# Designing a minibinder for a Bacteroidota sorting domain protein

The target is a secretion system C-terminal sorting domain-containing protein from Bacteroidota, possibly one domain of it.

Target sequence: MKKLTTLIIVVLMANFSFSQAGSGSLPEDELKSADLSELKIYPNPARECTFFEYSIPADCEKSIVRIYNIIGEEIERIEPDGLTGKIKINTFEYEPGLYIVKMINAGHEILSRKFRVVR

Starting binder sequence: GGSMSEAELEYAKQFMMRTIEYIKREFKRTMGGEPSEELLKKFEALYKILEEFPLDQEDLEEAFEQLQKLYREMQREMERRERRRQ

A model of the two together, with the target as the first chain:
Amino acid sequence: MKKLTTLIIVVLMANFSFSQAGSGSLPEDELKSADLSELKIYPNPARECTFFEYSIPADCEKSIVRIYNIIGEEIERIEPDGLTGKIKINTFEYEPGLYIVKMINAGHEILSRKFRVVR
Amino acid sequence: GGSMSEAELEYAKQFMMRTIEYIKREFKRTMGGEPSEELLKKFEALYKILEEFPLDQEDLEEAFEQLQKLYREMQREMERRERRRQ
């Protein structure tokens, strides 16, 4: 099913009042987080579980990892044990969909990643 | 094939971001005040994801479904406030 094609049709009907056309240029870029920290999520998509493989700078030792759904509701909160490691996340009870993982130190986001849960 | 081009994906992303801004502005104009803090936070979270992440077609379809749900929640809030004015 082409739900996003349906989205474009709905967009055209709703945009009769002065909406812009698509973007002019198509820059292709993916920006990585700073080199001070790393977070790998695999498998992605996740089915029953996934792993957060992380590296945290020494001056960010008290970082917290938080998982959010697409509308910003917090699903889980994890305190890493040590500056490097691998955390198993049980996703079998997560609703299928897009999730955002944020690594936060002292109230500031130091990186974020997306992953998807499928059944 | 049947998938959207990268230009179409970007257009859909930008459209949803502008739609969120429009919805918030229309609420203020019609109701004379802000939506609930809870509802505003959900719109803002969705806006941030659209702004900050590379999103494929499946991601954008989910974002659109959530935007529709949030819009219906906002409409219910508008109706509830209208009843209070009677």

All structures and statements about binding here come from computation, not from experiment.

## The contacts around target I70 and I100

The first variant carries Q66T, in the binder's third helix, and ranks higher than the starting design. Q66 rests against target I70 and I71, whereas the shorter threonine only grazes them. A compact, less polar side chain may suit these isoleucines, though the binder also moves, bringing its Y11 against target F18 and breaking its K42 salt bridge to target E73. Q66T is kept, and this design becomes the reference, the best so far.

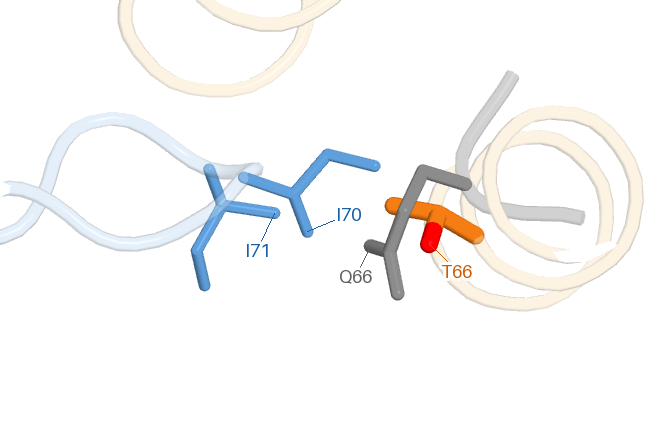
Q66T beside target I70 and I71, with the old side chain gray, the new one orange and target residues blue. In every panel, a dashed line is a polar contact in that particular model; only those that persist from model to model count as bonds in the text.

With F53D, in the loop between binder helices 2 and 3, the modelled interface deteriorates sharply. The phenylalanine lies across target I100, S112, R113 and K114, while aspartate just brushes S112. The pose changes, and binder Y11 leaves target F18. This strand surface seems to need a broad nonpolar group, despite its basic residues.

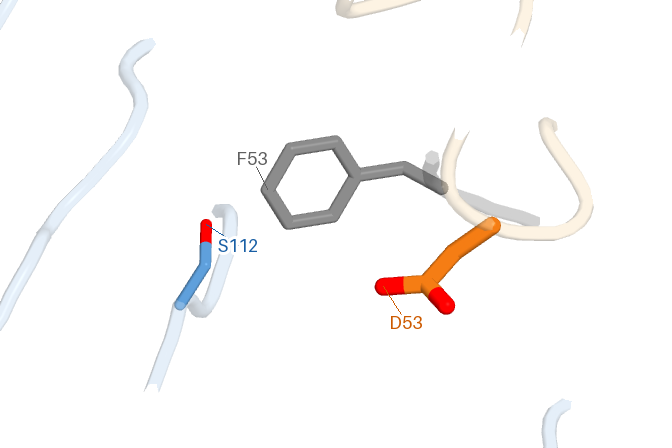
F53D near target S112, with the old binder laid onto the new pose.

## The target's N-terminal helix and the R116 patch

Y71Q, in binder helix 3, leaves predicted affinity about level and is not adopted. The tyrosine hydrogen-bonds to the backbone of target T5 and leans on I8, while glutamine meets V11 instead. In the shifted pose, binder F15, Y22 and T30 find target A14, V10 and K3, which may offset the loss.

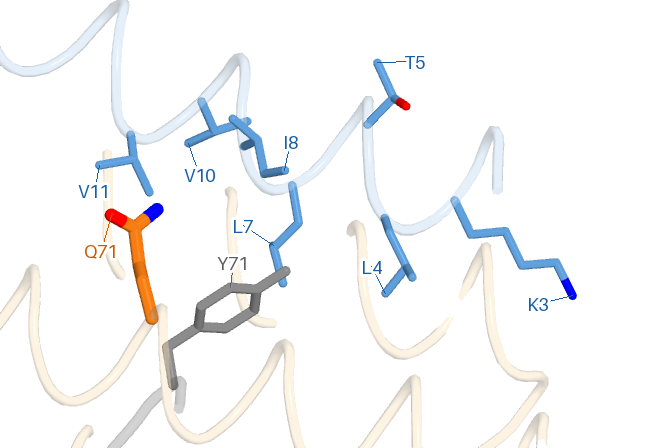
Y71Q with target K3, L4, T5, L7, I8, V10 and V11.

The combination of Q14R, E62N and E79R ranks lower. Binder R14 gains only a glancing contact with target G24, and position 79 has no steady partner either way. E62, in helix 3, touches target I70, G97 and L98, hydrogen-bonds to the L98 backbone and forms a salt bridge with R116. Asparagine retains only the G97 contact and the hydrogen bond.

As the binder resettles, its D56 pairs with target R116, but its E58 loses that partner and its P54 loses a backbone hydrogen bond to target K114. Thinner coverage of this patch is a plausible cause, though no single mutation can be blamed.

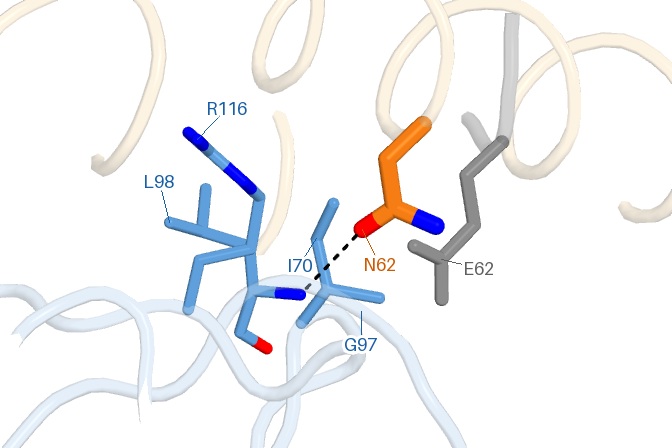
E62N with target I70, G97, L98 and R116.

Q75E, late in binder helix 3, ranks alongside the reference. The pose moves, but both side chains sit against target T5, and the added charge brings no evident benefit.

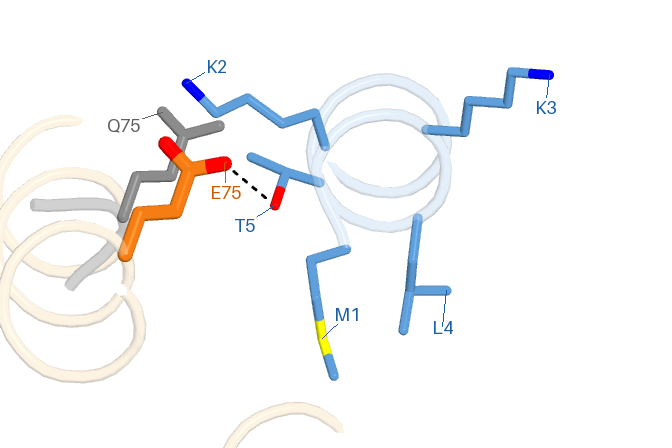
Q75E with target M1, K2, K3, L4 and T5.

Predicted affinity also holds steady with Y11L in binder helix 1. The tyrosine lies against target F18 and S19, and leucine finds no lasting contact in the altered pose. That aromatic contact appears dispensable.

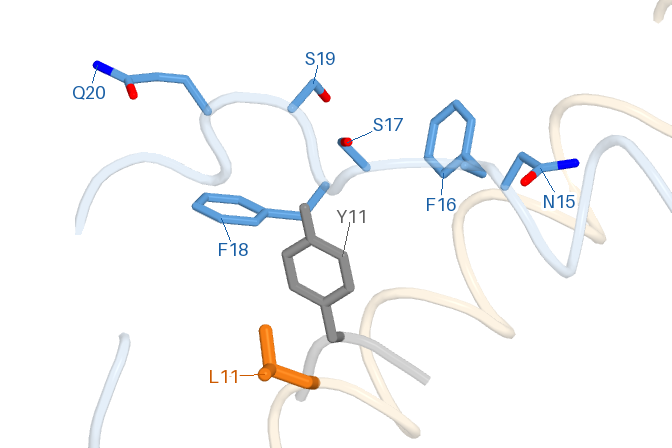
Y11L with target N15, F16, S17, F18, S19 and Q20.

M74A, in binder helix 3, makes little difference to the modelled interface, although the pose shifts. Neither methionine nor alanine consistently reaches the target, so the trimming has no contact to remove.

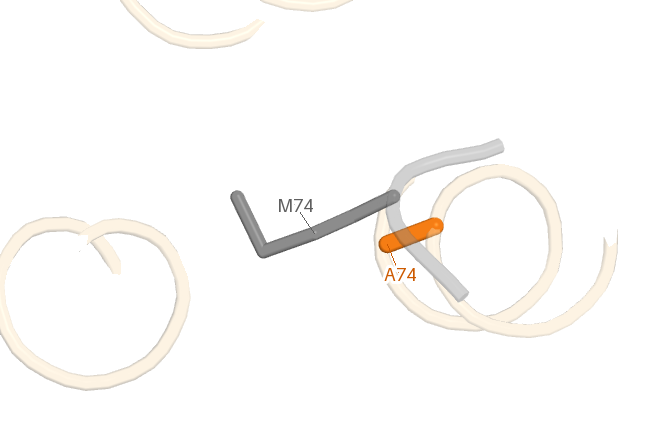
M74A, with no target residue close enough to be drawn.

Together, Y11F, E62L and Y71S leave the ranking essentially unchanged. Binder F11 and S71 give up the target contacts of both tyrosines. L62 loses the glutamate's hydrogen bond, salt bridge and contact with target I70, but still covers G97, L98 and R116. In the new pose, binder D56 pairs with target R116 and binder D59 settles against target K114. Position 62 apparently need not be charged, perhaps because a nearby acid can serve the arginine. The reference still carries only Q66T.

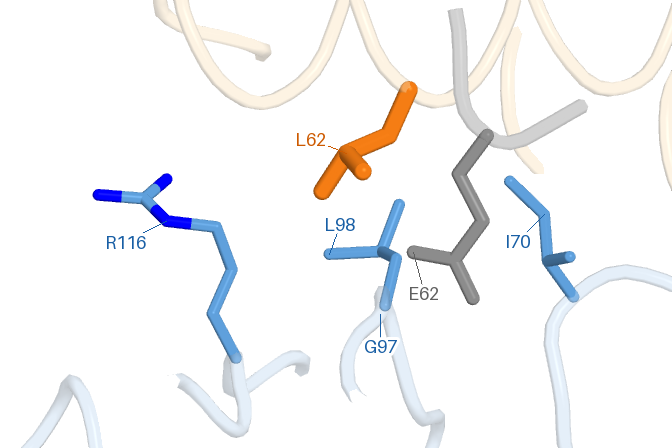
E62L with target I70, G97, L98 and R116.

## The strand face and the flanking helix

Predicted affinity decreases steeply for the variant with F53M, T66L and E79Q. Methionine in the binder loop keeps target R113 and K114 but loses I100 and S112. Binder L66 makes fuller contact with target I70 and I71, position 79 remains unengaged, and binder Y11 parts from target F18. The result echoes F53D and suggests that a flexible chain cannot replace the ring, but renewed bulk at 66 could also contribute.

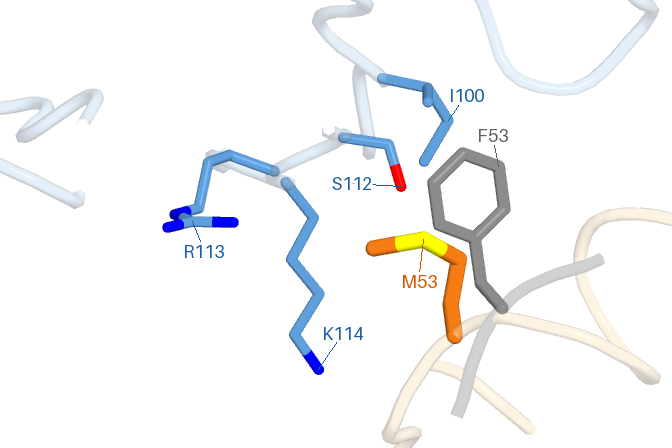
F53M with target I100, S112, R113 and K114.

Y22H, in binder helix 1, ranks about the same as the reference. The tyrosine touches target I8, while the smaller, more polar histidine has no steady partner once the pose adjusts. This contact, too, seems to contribute little.

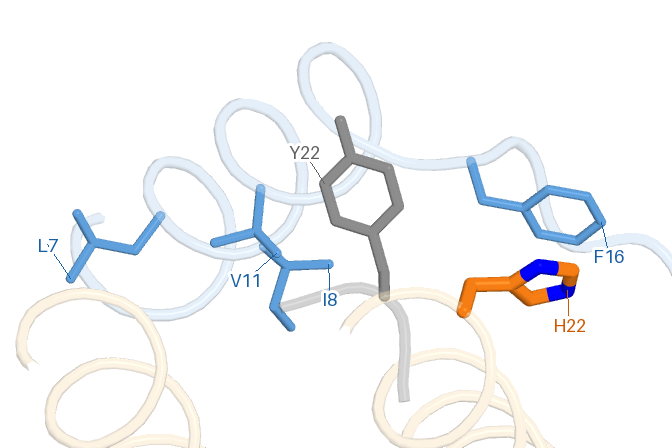
Y22H with target L7, I8, V11 and F16.

When P54V, E62I and Y71Q are combined, the modelled interface improves. Binder V54 preserves the loop's backbone hydrogen bond to target K114. I62 covers target G97, L98 and R116 without the glutamate's polar bonds or its I70 contact. Q71 trades the tyrosine's contacts for light ones with target I8, I9 and L12. The binder repositions, its D56 forming a salt bridge with target R116 and its D59 resting against target K114.

Isoleucine plausibly suits target L98 and the aliphatic stem of R116. However, the E62L variant makes similar contacts without a gain, and Y71Q alone is neutral, so the contacts do not reveal which change matters. All three mutations join Q66T in the new reference.

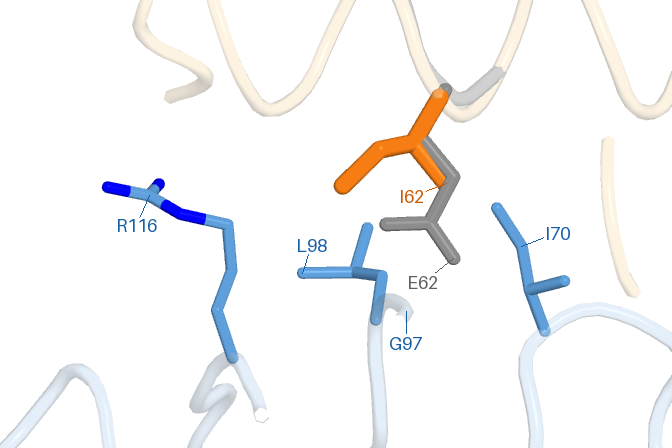
E62I with target I70, G97, L98 and R116, the old binder laid onto the new pose.

E26K, in binder helix 1, ranks far lower. The glutamate lies against target L4, and lysine has no stable contact. The binder rearranges so that its L60 and E61 meet target I8 and L4. Meanwhile its loop loosens: F53 leaves target R113, and V54 and L55 lose their contacts with target K114. Target K2 and K3 neighbour L4, so an unfavourable charge may displace the binder, though no direct repulsion is seen.

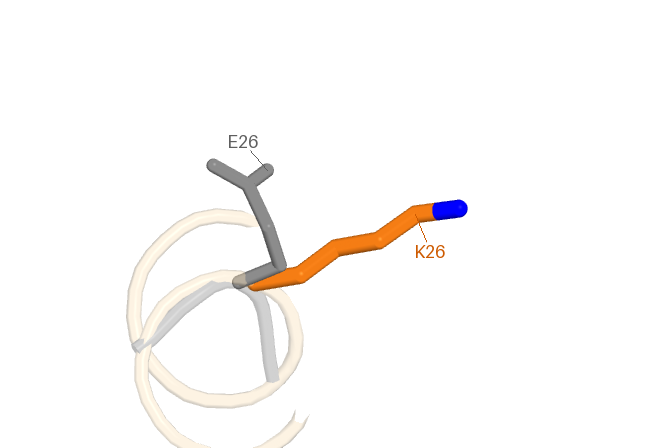
E26K, with the old binder laid onto the new pose and no target residue close enough to be drawn.

## The interface rim and binder helix 3

With K42V, Q57S and Q71F, predicted affinity decreases. In binder helix 2, V42 touches target I71 as the lysine does. In helix 3, S57 loses a faint contact with target Q20, and F71 loses those with target I8, I9 and L12. The pose shifts, separating binder E58, D59 and L70 from close contact with target R116, L98 and I71, respectively. These indirect losses may explain the drop, but cannot be traced to one mutation.

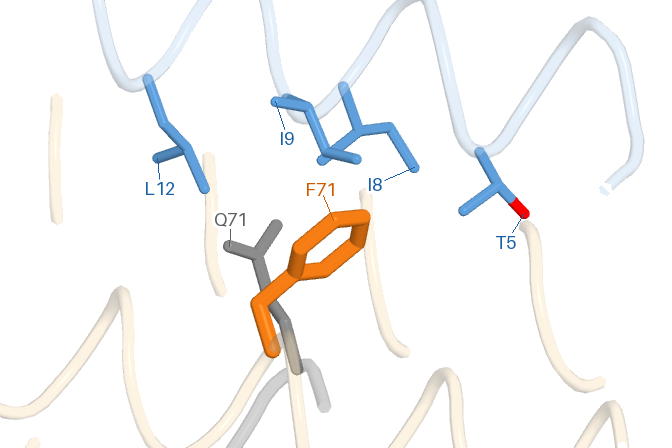
Q71F with target T5, I8, I9 and L12.

The modelled interface is much the same with M74A, Q75E and E82L. Binder positions 74 and 82 have no steady target contact before or after, and E75 loses only a light touch on target T5. Binder L70 slips off target I71 without a clear penalty. The end of helix 3 appears tolerant, and the reference stays.

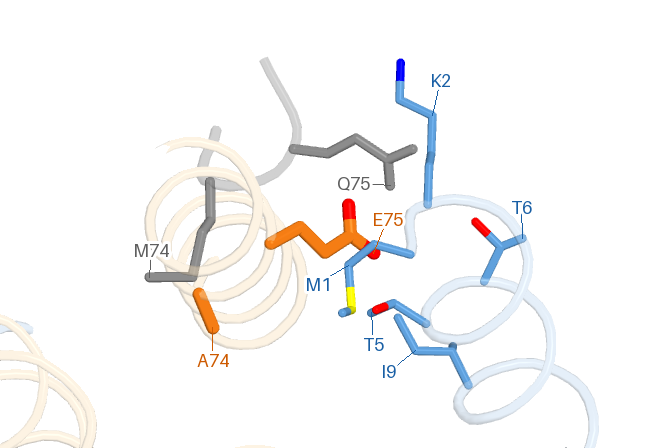
Q75E and M74A with target M1, K2, T5, T6 and I9.

T19A, in binder helix 1, neither raises nor lowers the ranking appreciably and is not retained. Neither residue holds a contact with the target. A change in pose brings binder F15 against target F16, to no apparent advantage.

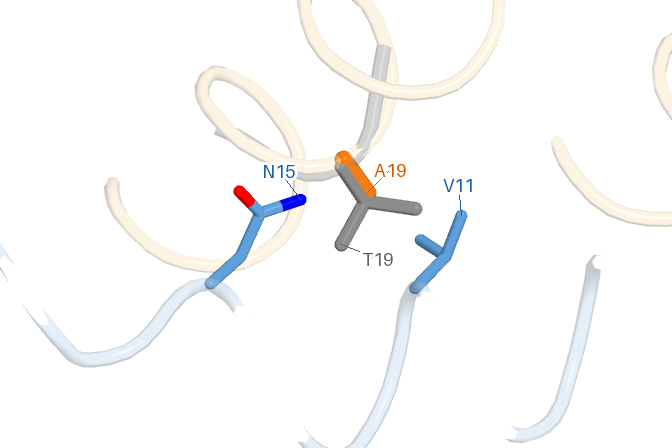
T19A with target V11 and N15, the old binder laid onto the new pose.

For A63R, in binder helix 3, the ranking falls far below the reference. Alanine sits just within reach of target I70, and with arginine the binder cannot be placed reliably. A long, charged side chain probably does not fit beside this hydrophobic residue, but the uncertain structure leaves that unconfirmed.

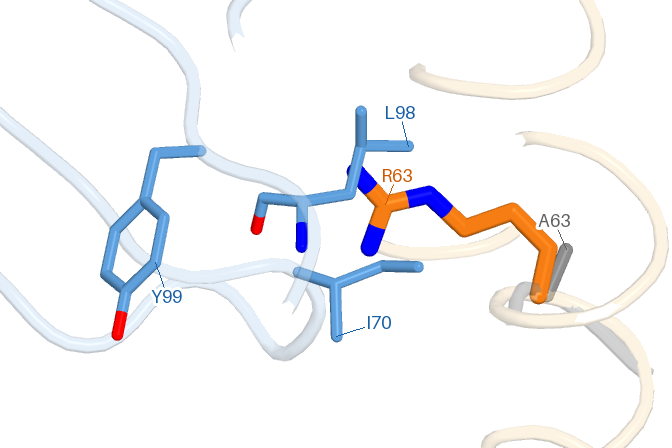
A63R with target I70, L98 and Y99, the variant laid onto the earlier design's pose.

## What the target wants from a binder

The best design carries P54V, E62I, Q66T and Y71Q. It ranks higher than the start, and its interface is predicted with confidence.

Final binder sequence: GGSMSEAELEYAKQFMMRTIEYIKREFKRTMGGEPSEELLKKFEALYKILEEFVLDQEDLEIAFETLQKLQREMQREMERRERRRQ

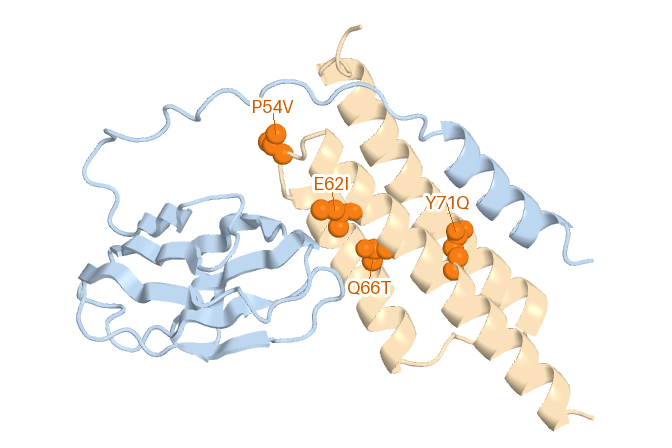
The final complex, with the target pale blue, the binder pale orange and side chains that differ from the start as orange spheres.

The predictions favor phenylalanine at binder position 53, spanning target I100 and S112 to K114, with the backbone at 54 bonded to target K114. Around target I70 and I71 they favor a nonpolar surface, supplied by binder A45, L46, I49 and L70, alongside a small residue at 63 and a compact threonine at 66. At the basic patch, the best design covers target G97, L98 and R116 with binder I62, while binder D56 and D59 provide the salt bridges to target R116 and K114. Support for these roles varies, since several are seen in the structure but never tested singly.

Binder F15, I23, F64 and L67 offer hydrophobic side chains to the target's N-terminal helical region, and binder E26 is worth keeping beside target L4. Contacts in this region vary between poses, and binder positions 11, 19, 22, 71, 74 and 75 each accept a substitution with little predicted effect.

The clearest changes to avoid are aspartate at binder position 53, lysine at 26 and arginine at 63. Methionine at 53, leucine at 66 and asparagine at 62 also warrant caution, though each appears only within a lower-ranking combination.